Researcher: Which surface of the target, a GTP-binding protein from Megamimivirinae, does this antibody Fv cover?

Target: MSHNIASTIRNYYPKLFVKETIQNDFKLPPEKYDGHIEYKRTLINCDNIKIEQYATQMKWRIFQRKKLRATYFIGVDDDGSIYGLDNNELFESFKCFIEIANKINASIIGVNVIQINNKIIIKTGVMKKKMENEYIDFEDNNNY

Starting Fv: VH: EVTLKESGPALVKPTQTLTLTCTFSGFSANDERVGVGWIRQPPGKALEWLANIWWNGKKAYNPSLKNRLTISKDTSKNQVVLTMTNMDPVDTATYYCARVFLKTIEVWGQGTMVTVSS VL: DIQMTQSPSSLSASVGDRVTITCLASEDIKNQLAWYQQKPGKAPKLLIYAASLLQSGVPSRFSGSGSGTDYTLTISSLQPEDFATYYCQQNYSDAFTFGGGTKVEIK

In silico complex, binder last:
Amino acid sequence: MSHNIASTIRNYYPKLFVKETIQNDFKLPPEKYDGHIEYKRTLINCDNIKIEQYATQMKWRIFQRKKLRATYFIGVDDDGSIYGLDNNELFESFKCFIEIANKINASIIGVNVIQINNKIIIKTGVMKKKMENEYIDFEDNNNY
Amino acid sequence: EVTLKESGPALVKPTQTLTLTCTFSGFSANDERVGVGWIRQPPGKALEWLANIWWNGKKAYNPSLKNRLTISKDTSKNQVVLTMTNMDPVDTATYYCARVFLKTIEVWGQGTMVTVSS
Amino acid sequence: DIQMTQSPSSLSASVGDRVTITCLASEDIKNQLAWYQQKPGKAPKLLIYAASLLQSGVPSRFSGSGSGTDYTLTISSLQPEDFATYYCQQNYSDAFTFGGGTKVEIK
Repeated sequence: MSHNIASTIRNYYPKLFVKETIQNDFKLPPEKYDGHIEYKRTLINCDNIKIEQYATQMKWRIFQRKKLRATYFIGVDDDGSIYGLDNNELFESFKCFIEIANKINASIIGVNVIQINNKIIIKTGVMKKKMENEYIDFEDNNNY
Repeated sequence: EVTLKESGPALVKPTQTLTLTCTFSGFSANDERVGVGWIRQPPGKALEWLANIWWNGKKAYNPSLKNRLTISKDTSKNQVVLTMTNMDPVDTATYYCARVFLKTIEVWGQGTMVTVSS
Repeated sequence: DIQMTQSPSSLSASVGDRVTITCLASEDIKNQLAWYQQKPGKAPKLLIYAASLLQSGVPSRFSGSGSGTDYTLTISSLQPEDFATYYCQQNYSDAFTFGGGTKVEIK
């Protein structure tokens, strides 16, 4: 079941997809108010209003530092505890994340599907595009 | 809110060229992993995919219609144009444009009926 | 060109019935398959993508399953609003193809 979903994501983003497995107690620190790192429990049921709100937040995170990059952990509560995503939440959150990034013309620079014991989260990155060029982190899937 | 609307002639004579315009809002034709596609449906028959144009400018055409189809986009006008040459009565159909996201046809226009007859 | 063979072409069912529609691809499409519902005079509506993932706003009585070449749409308890034509569609290839459709009628 979860193996099938990870394979599905890899089929869409073979060059950006990275899978990790962590078997120990794993907890992130509480989310800092400032900085380039954002936690989201989920990104589901994203209507236009939510996308605009999250896009404003993403823009703010990107401009926290000169690299113009932000890192998102999806499936993680604000206190750093692992919520985990079921299959629908995982792919829906990934879709919504891309929609949010597109709203502010930012590029996806990494997708990490992390299995922590029996829970799955997404670590992903976005970068503000440098004017005319699309950022290609690694070899992009040319079948797009 | 993502919307798409097809425009073009309702009636075309055999051998003429059909030009359909898809005007959309709520997204850019340059949004990452997004495309705009065209699908048609003859009355009472199955859906048939025609063409896609992707954010990066890559195009794909139905192989059986490739010599008759041209797709292009104007990102500044939020428009995608499909041209189909040498129209025939069998091409009578409802023509849909659609937003394609992650290779999935997610949002469809309402469709426009094109009748090809003398 | 990847051919999609959808069956049955039509079926009759009653409210509350479990309905199963199948779709066979001419080659392995790696779960890159979508299901659409179309009511008369309307544009199609996406139900299922990536073979098994439910589109937002679609009732949970709809489910998709399968892998490789064999895929199935299931409606667990048919409702009056589910009488429609259903299409499968592969997006594994750059050239998308649809199945022939399955008309689900009240009986």

Modeller: It covers a largely helical patch where aromatic and aliphatic side chains lie beside charged ones. The heavy chain (HC) sets CDR-H3 against target Tyr12, Tyr13, Phe91 and Ile98, with salt bridges to Lys95 and Glu99. The light chain (LC) also reaches target Phe91 and Lys95. Numbering is sequential along each chain, not by an antibody scheme. All structures and binding outcomes here are computed predictions, not measurements.

Researcher: What does HC Leu102Ile do in CDR-H3?

Modeller: Computed binding stays about level. Both isomers touch target Tyr12, Tyr13 and Ile98, while isoleucine trades Phe91 for Lys95. This hydrophobic site seems to accept either shape, and the start remains the running best.

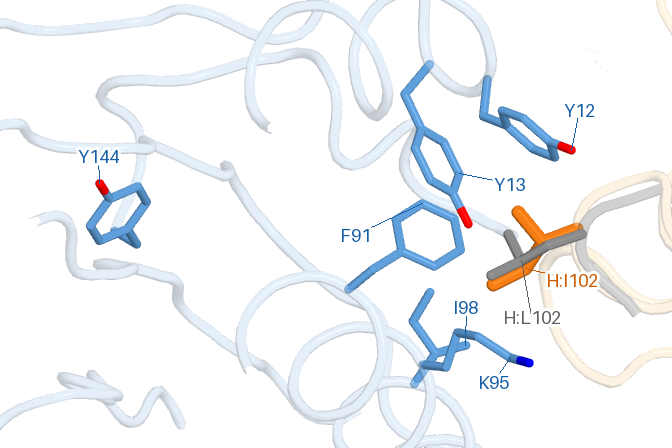
HC Leu102Ile, old side chain gray and new orange, with target residues including Tyr12, Tyr13, Phe91, Lys95 and Ile98 in blue. These views use one predicted model apiece and draw its polar contacts as dashes; the description keeps to bonds found in a majority of the models.

Researcher: And HC Trp55Tyr, in CDR-H2?

Modeller: This candidate is predicted to bind about as well. Neither aromatic ring makes lasting contact with the target, which probably explains the indifference. Tryptophan stays.

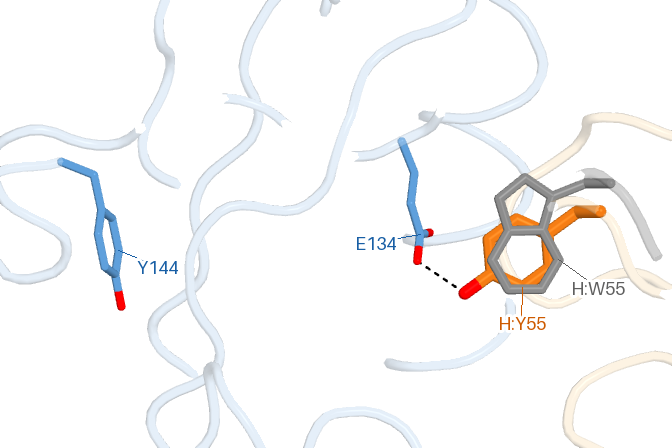
HC Trp55Tyr, shown with target Glu134 and Tyr144.

Researcher: How does LC Gln32Ile fare in CDR-L1?

Modeller: It is predicted to bind better. Glutamine only grazes target Asn11 and Tyr12, whereas isoleucine rests against both, and the Fv shifts on the target. A branched hydrocarbon plausibly suits the tyrosine ring better than a flexible polar amide does. This candidate becomes the running best.

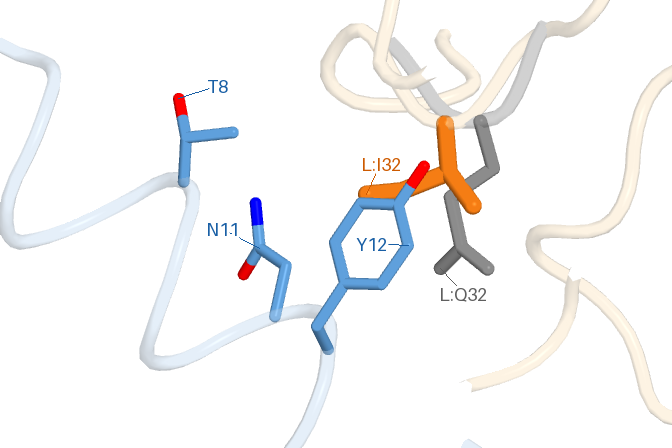
LC Gln32Ile, shown with target Thr8, Asn11 and Tyr12.

Researcher: What about LC Leu53Asp, in CDR-L2?

Modeller: Computed binding goes down. In the running best, leucine lies against target Asn87, Asn88 and Phe91; aspartate merely brushes Phe91. The pose moves, and a new backbone hydrogen bond between HC Asn30 and target Lys129 evidently does not compensate. A short, charged side chain is probably poor cover for a phenyl ring, and leucine is kept.

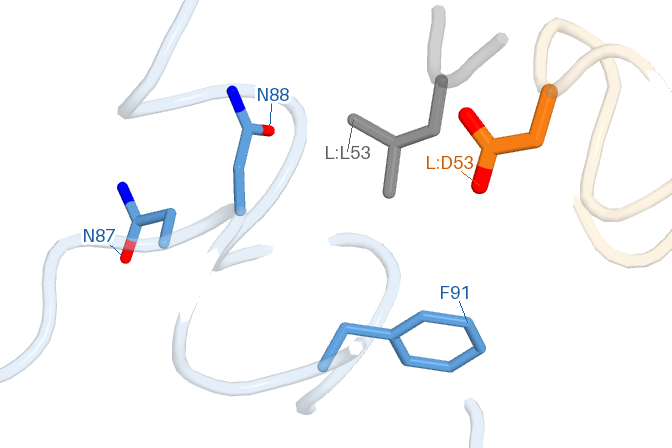
LC Leu53Asp, shown with target Asn87, Asn88 and Phe91.

Researcher: What happens with HC Lys103Pro, in CDR-H3?

Modeller: That is a far poorer predicted binder. Lysine leans on target Tyr12, but with proline the complex cannot be placed reliably, so there are no new contacts to read. Proline restricts the backbone and removes its amide hydrogen, which may distort the loop. The running best stands.

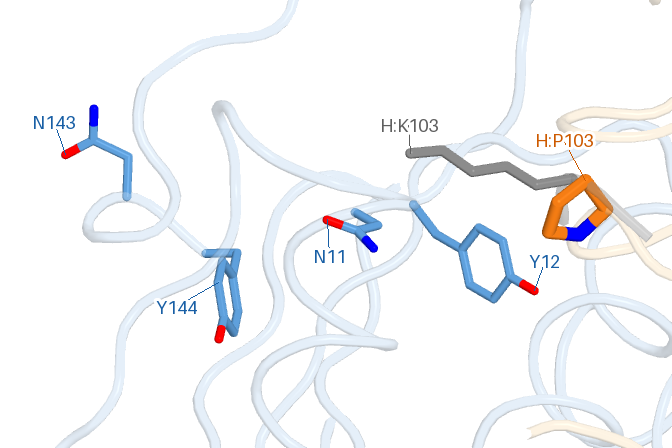
HC Lys103Pro, shown with target Asn11, Tyr12, Asn143 and Tyr144.

Researcher: And LC Ala50Ile, in CDR-L2?

Modeller: Predicted binding is much the same. Alanine touches target Tyr12, while isoleucine meets Thr8 and Phe91 in a shifted pose. HC Arg33 gains a hydrogen bond to the target Tyr12 backbone and HC Leu102 reaches target Phe94, but LC Ile32 loses target Asn11. The gains and losses appear to cancel, and alanine stays.

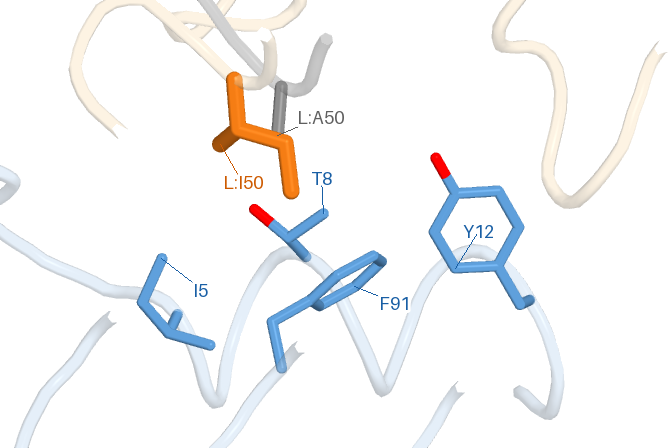
LC Ala50Ile, shown with target Ile5, Thr8, Tyr12 and Phe91.

Researcher: What comes of HC Glu106Asp, in CDR-H3?

Modeller: Computed binding goes down sharply. Glutamate forms a salt bridge with target Lys95, despite lying near the similarly charged Glu99. Aspartate yields no trustworthy pose. It keeps the charge but is a methylene shorter, so reach or loop geometry may matter, though no contacts are available to confirm either. Glutamate is retained.

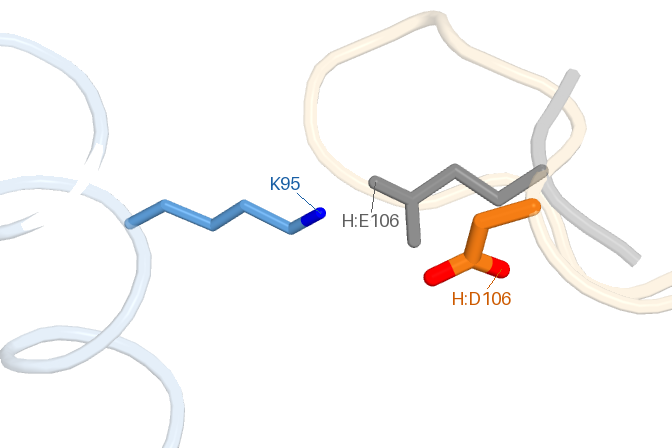
HC Glu106Asp, shown with target Lys95.

Researcher: How does HC Lys103Tyr compare with the running best?

Modeller: It is predicted to bind worse, so lysine stays. Both side chains lie against target Tyr12, and the contacts do not explain the drop. Taken with proline, it suggests that lysine's flexibility or charge suits this position.

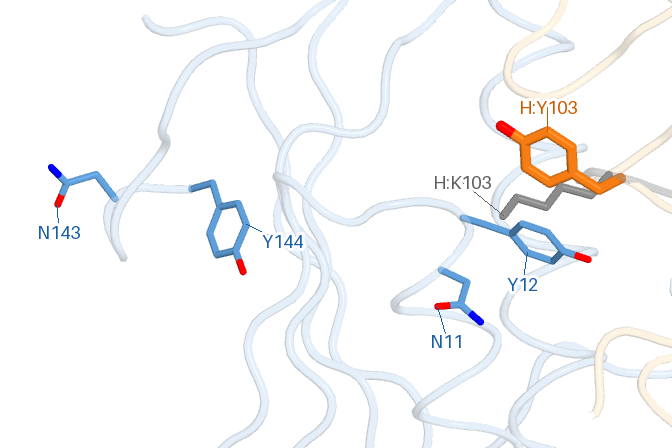
HC Lys103Tyr, shown with target Asn11, Tyr12, Asn143 and Tyr144.

Researcher: What about HC Glu32Phe, in CDR-H1?

Modeller: This substitution gives a poorer predicted binder. In the running best, glutamate has a hydrogen bond to target Ser107 and a backbone hydrogen bond to Asn102. Phenylalanine keeps the backbone bond, loses Ser107 and settles against target Tyr13 as the pose changes. The ring contact apparently does not repay the loss of a polar group, and glutamate remains.

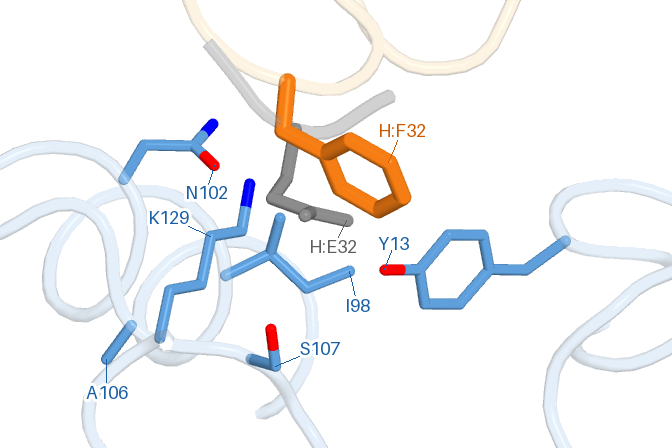
HC Glu32Phe, shown with target residues including Tyr13, Asn102 and Ser107.

Researcher: And at the neighbouring position, HC Arg33Val?

Modeller: Computed binding goes up. Arginine contacts target Tyr13, while valine contacts both Tyr13 and Ile98. As the Fv repositions, HC Leu102 exchanges target Lys95 for Phe94, and HC Glu32 gives up its bond to target Ser107, so that bond seems dispensable. A smaller, uncharged residue probably fits this hydrophobic spot more easily. Valine joins LC Ile32 in the running best.

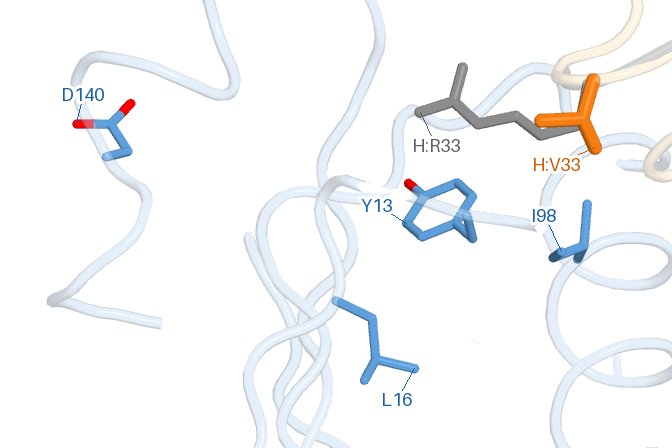
HC Arg33Val, shown with target Tyr13, Leu16, Ile98 and Asp140.

Researcher: What does HC Val33Gln do from there?

Modeller: It is a comparable predicted binder. Glutamine keeps target Tyr13 and Ile98 and adds a hydrogen bond to the Tyr12 backbone. The pose shifts with mixed effects: among them, HC Glu32 gains target Ile108, while HC Arg99 loses its salt bridge to target Glu99. Since polar glutamine matches valine, the advantage over arginine may lie in reaching Ile98 or shedding a long, charged side chain. Valine is carried forward.

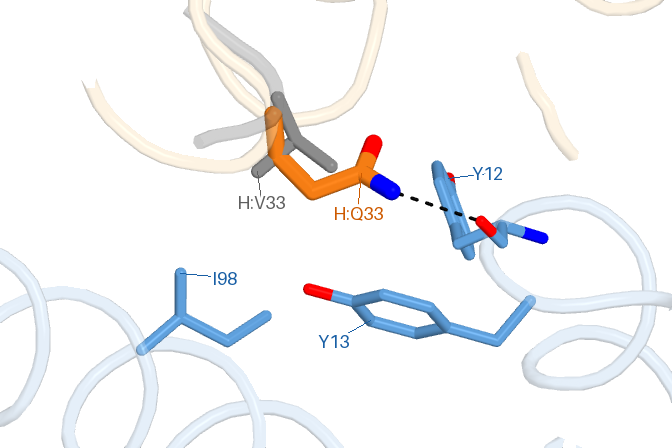
HC Val33Gln, shown with target Tyr12, Tyr13 and Ile98.

Researcher: How about LC Ile32Ser, in CDR-L1?

Modeller: That candidate is predicted to bind far worse. Isoleucine sits against target Asn11 and Tyr12, whereas serine only skims His3 in an altered pose. HC Leu102 comes away from target Tyr13 and Ile98, and the bridge from HC Arg99 to target Glu99 breaks, although CDR-H1 picks up target Ser107, Ile108 and Lys129. With glutamine and serine both behind isoleucine, nonpolar bulk here likely helps seat the whole Fv. Isoleucine stays.

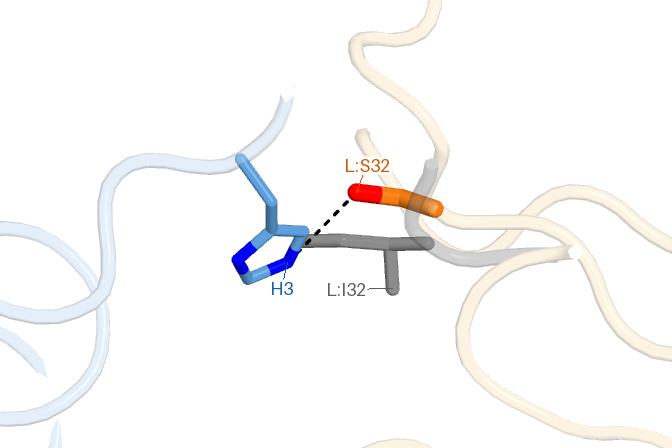
LC Ile32Ser, with the old binder laid onto the new pose and target His3 drawn.

Researcher: What is the effect of HC Asn56Asp, in CDR-H2?

Modeller: It makes a better predicted binder. Asparagine has no persistent partner on the target, but aspartate forms a salt bridge with Lys15 in a target loop. The side chains are nearly the same size, so the added charge is the likely cause, outweighing a lost backbone hydrogen bond between LC Lys30 and target Asn11. The running best takes on this substitution.

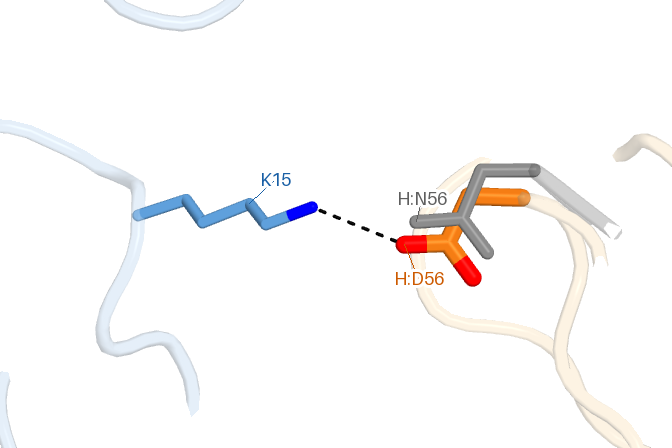
HC Asn56Asp, shown with target Lys15.

Researcher: And HC Asn30Thr, in CDR-H1?

Modeller: Computed binding hardly moves. Neither residue engages the target consistently in this pose, so there seems little to gain or lose. Asparagine is kept.

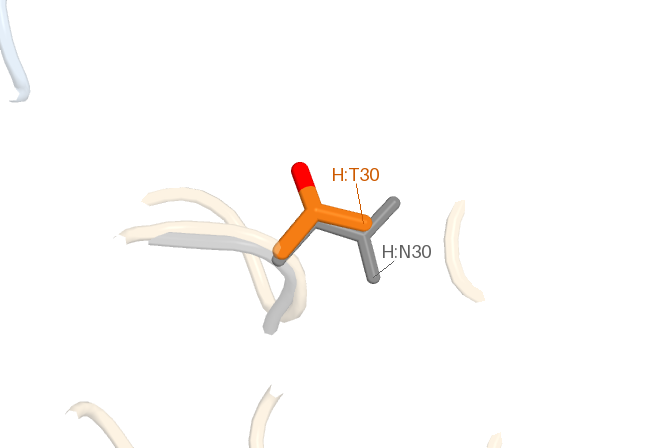
HC Asn30Thr, with no target residue near enough to be drawn.

Researcher: Which candidate ranks highest overall?

Modeller: The one carrying HC Arg33Val + HC Asn56Asp + LC Gln32Ile. It is predicted to bind far better than the start, and its interface is modelled with confidence.

Its sequence is: VH: EVTLKESGPALVKPTQTLTLTCTFSGFSANDEVVGVGWIRQPPGKALEWLANIWWDGKKAYNPSLKNRLTISKDTSKNQVVLTMTNMDPVDTATYYCARVFLKTIEVWGQGTMVTVSS VL: DIQMTQSPSSLSASVGDRVTITCLASEDIKNILAWYQQKPGKAPKLLIYAASLLQSGVPSRFSGSGSGTDYTLTISSLQPEDFATYYCQQNYSDAFTFGGGTKVEIK

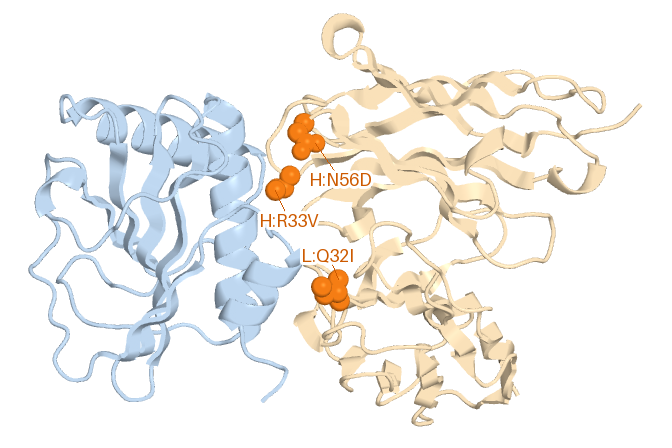
The whole final complex, with the target pale blue, the binder pale orange and the side chains that differ from the start as orange spheres.

Researcher: So what does this target want from a binder?

Modeller: The predictions favor close cover of target Tyr12, Tyr13, Phe91 and Ile98. HC Phe101 and HC Leu102 form the centre, with isoleucine also accepted at HC 102. HC 33 does better with uncharged valine or glutamine, both reaching Ile98, than with arginine. Hydrophobic side chains are favored at LC 32, against target Asn11 and Tyr12, and at LC 53, against target Phe91. LC Tyr49 also covers Phe91, though no substitution tests it or HC Phe101.

Around that centre, the predictions favor complementary charge: HC Asp56 pairs with target Lys15, and the untested HC Arg99 with target Glu99. They also favor keeping HC Glu32, HC Lys103 and HC Glu106. The bridge from HC Glu106 to target Lys95 is absent in the final model, where LC Gln55 hydrogen-bonds to that lysine, so the glutamate's role is uncertain.

The substitutions to avoid, by predicted binding, are serine or glutamine at LC 32, aspartate at LC 53 or HC 106, phenylalanine at HC 32, and proline or tyrosine at HC 103.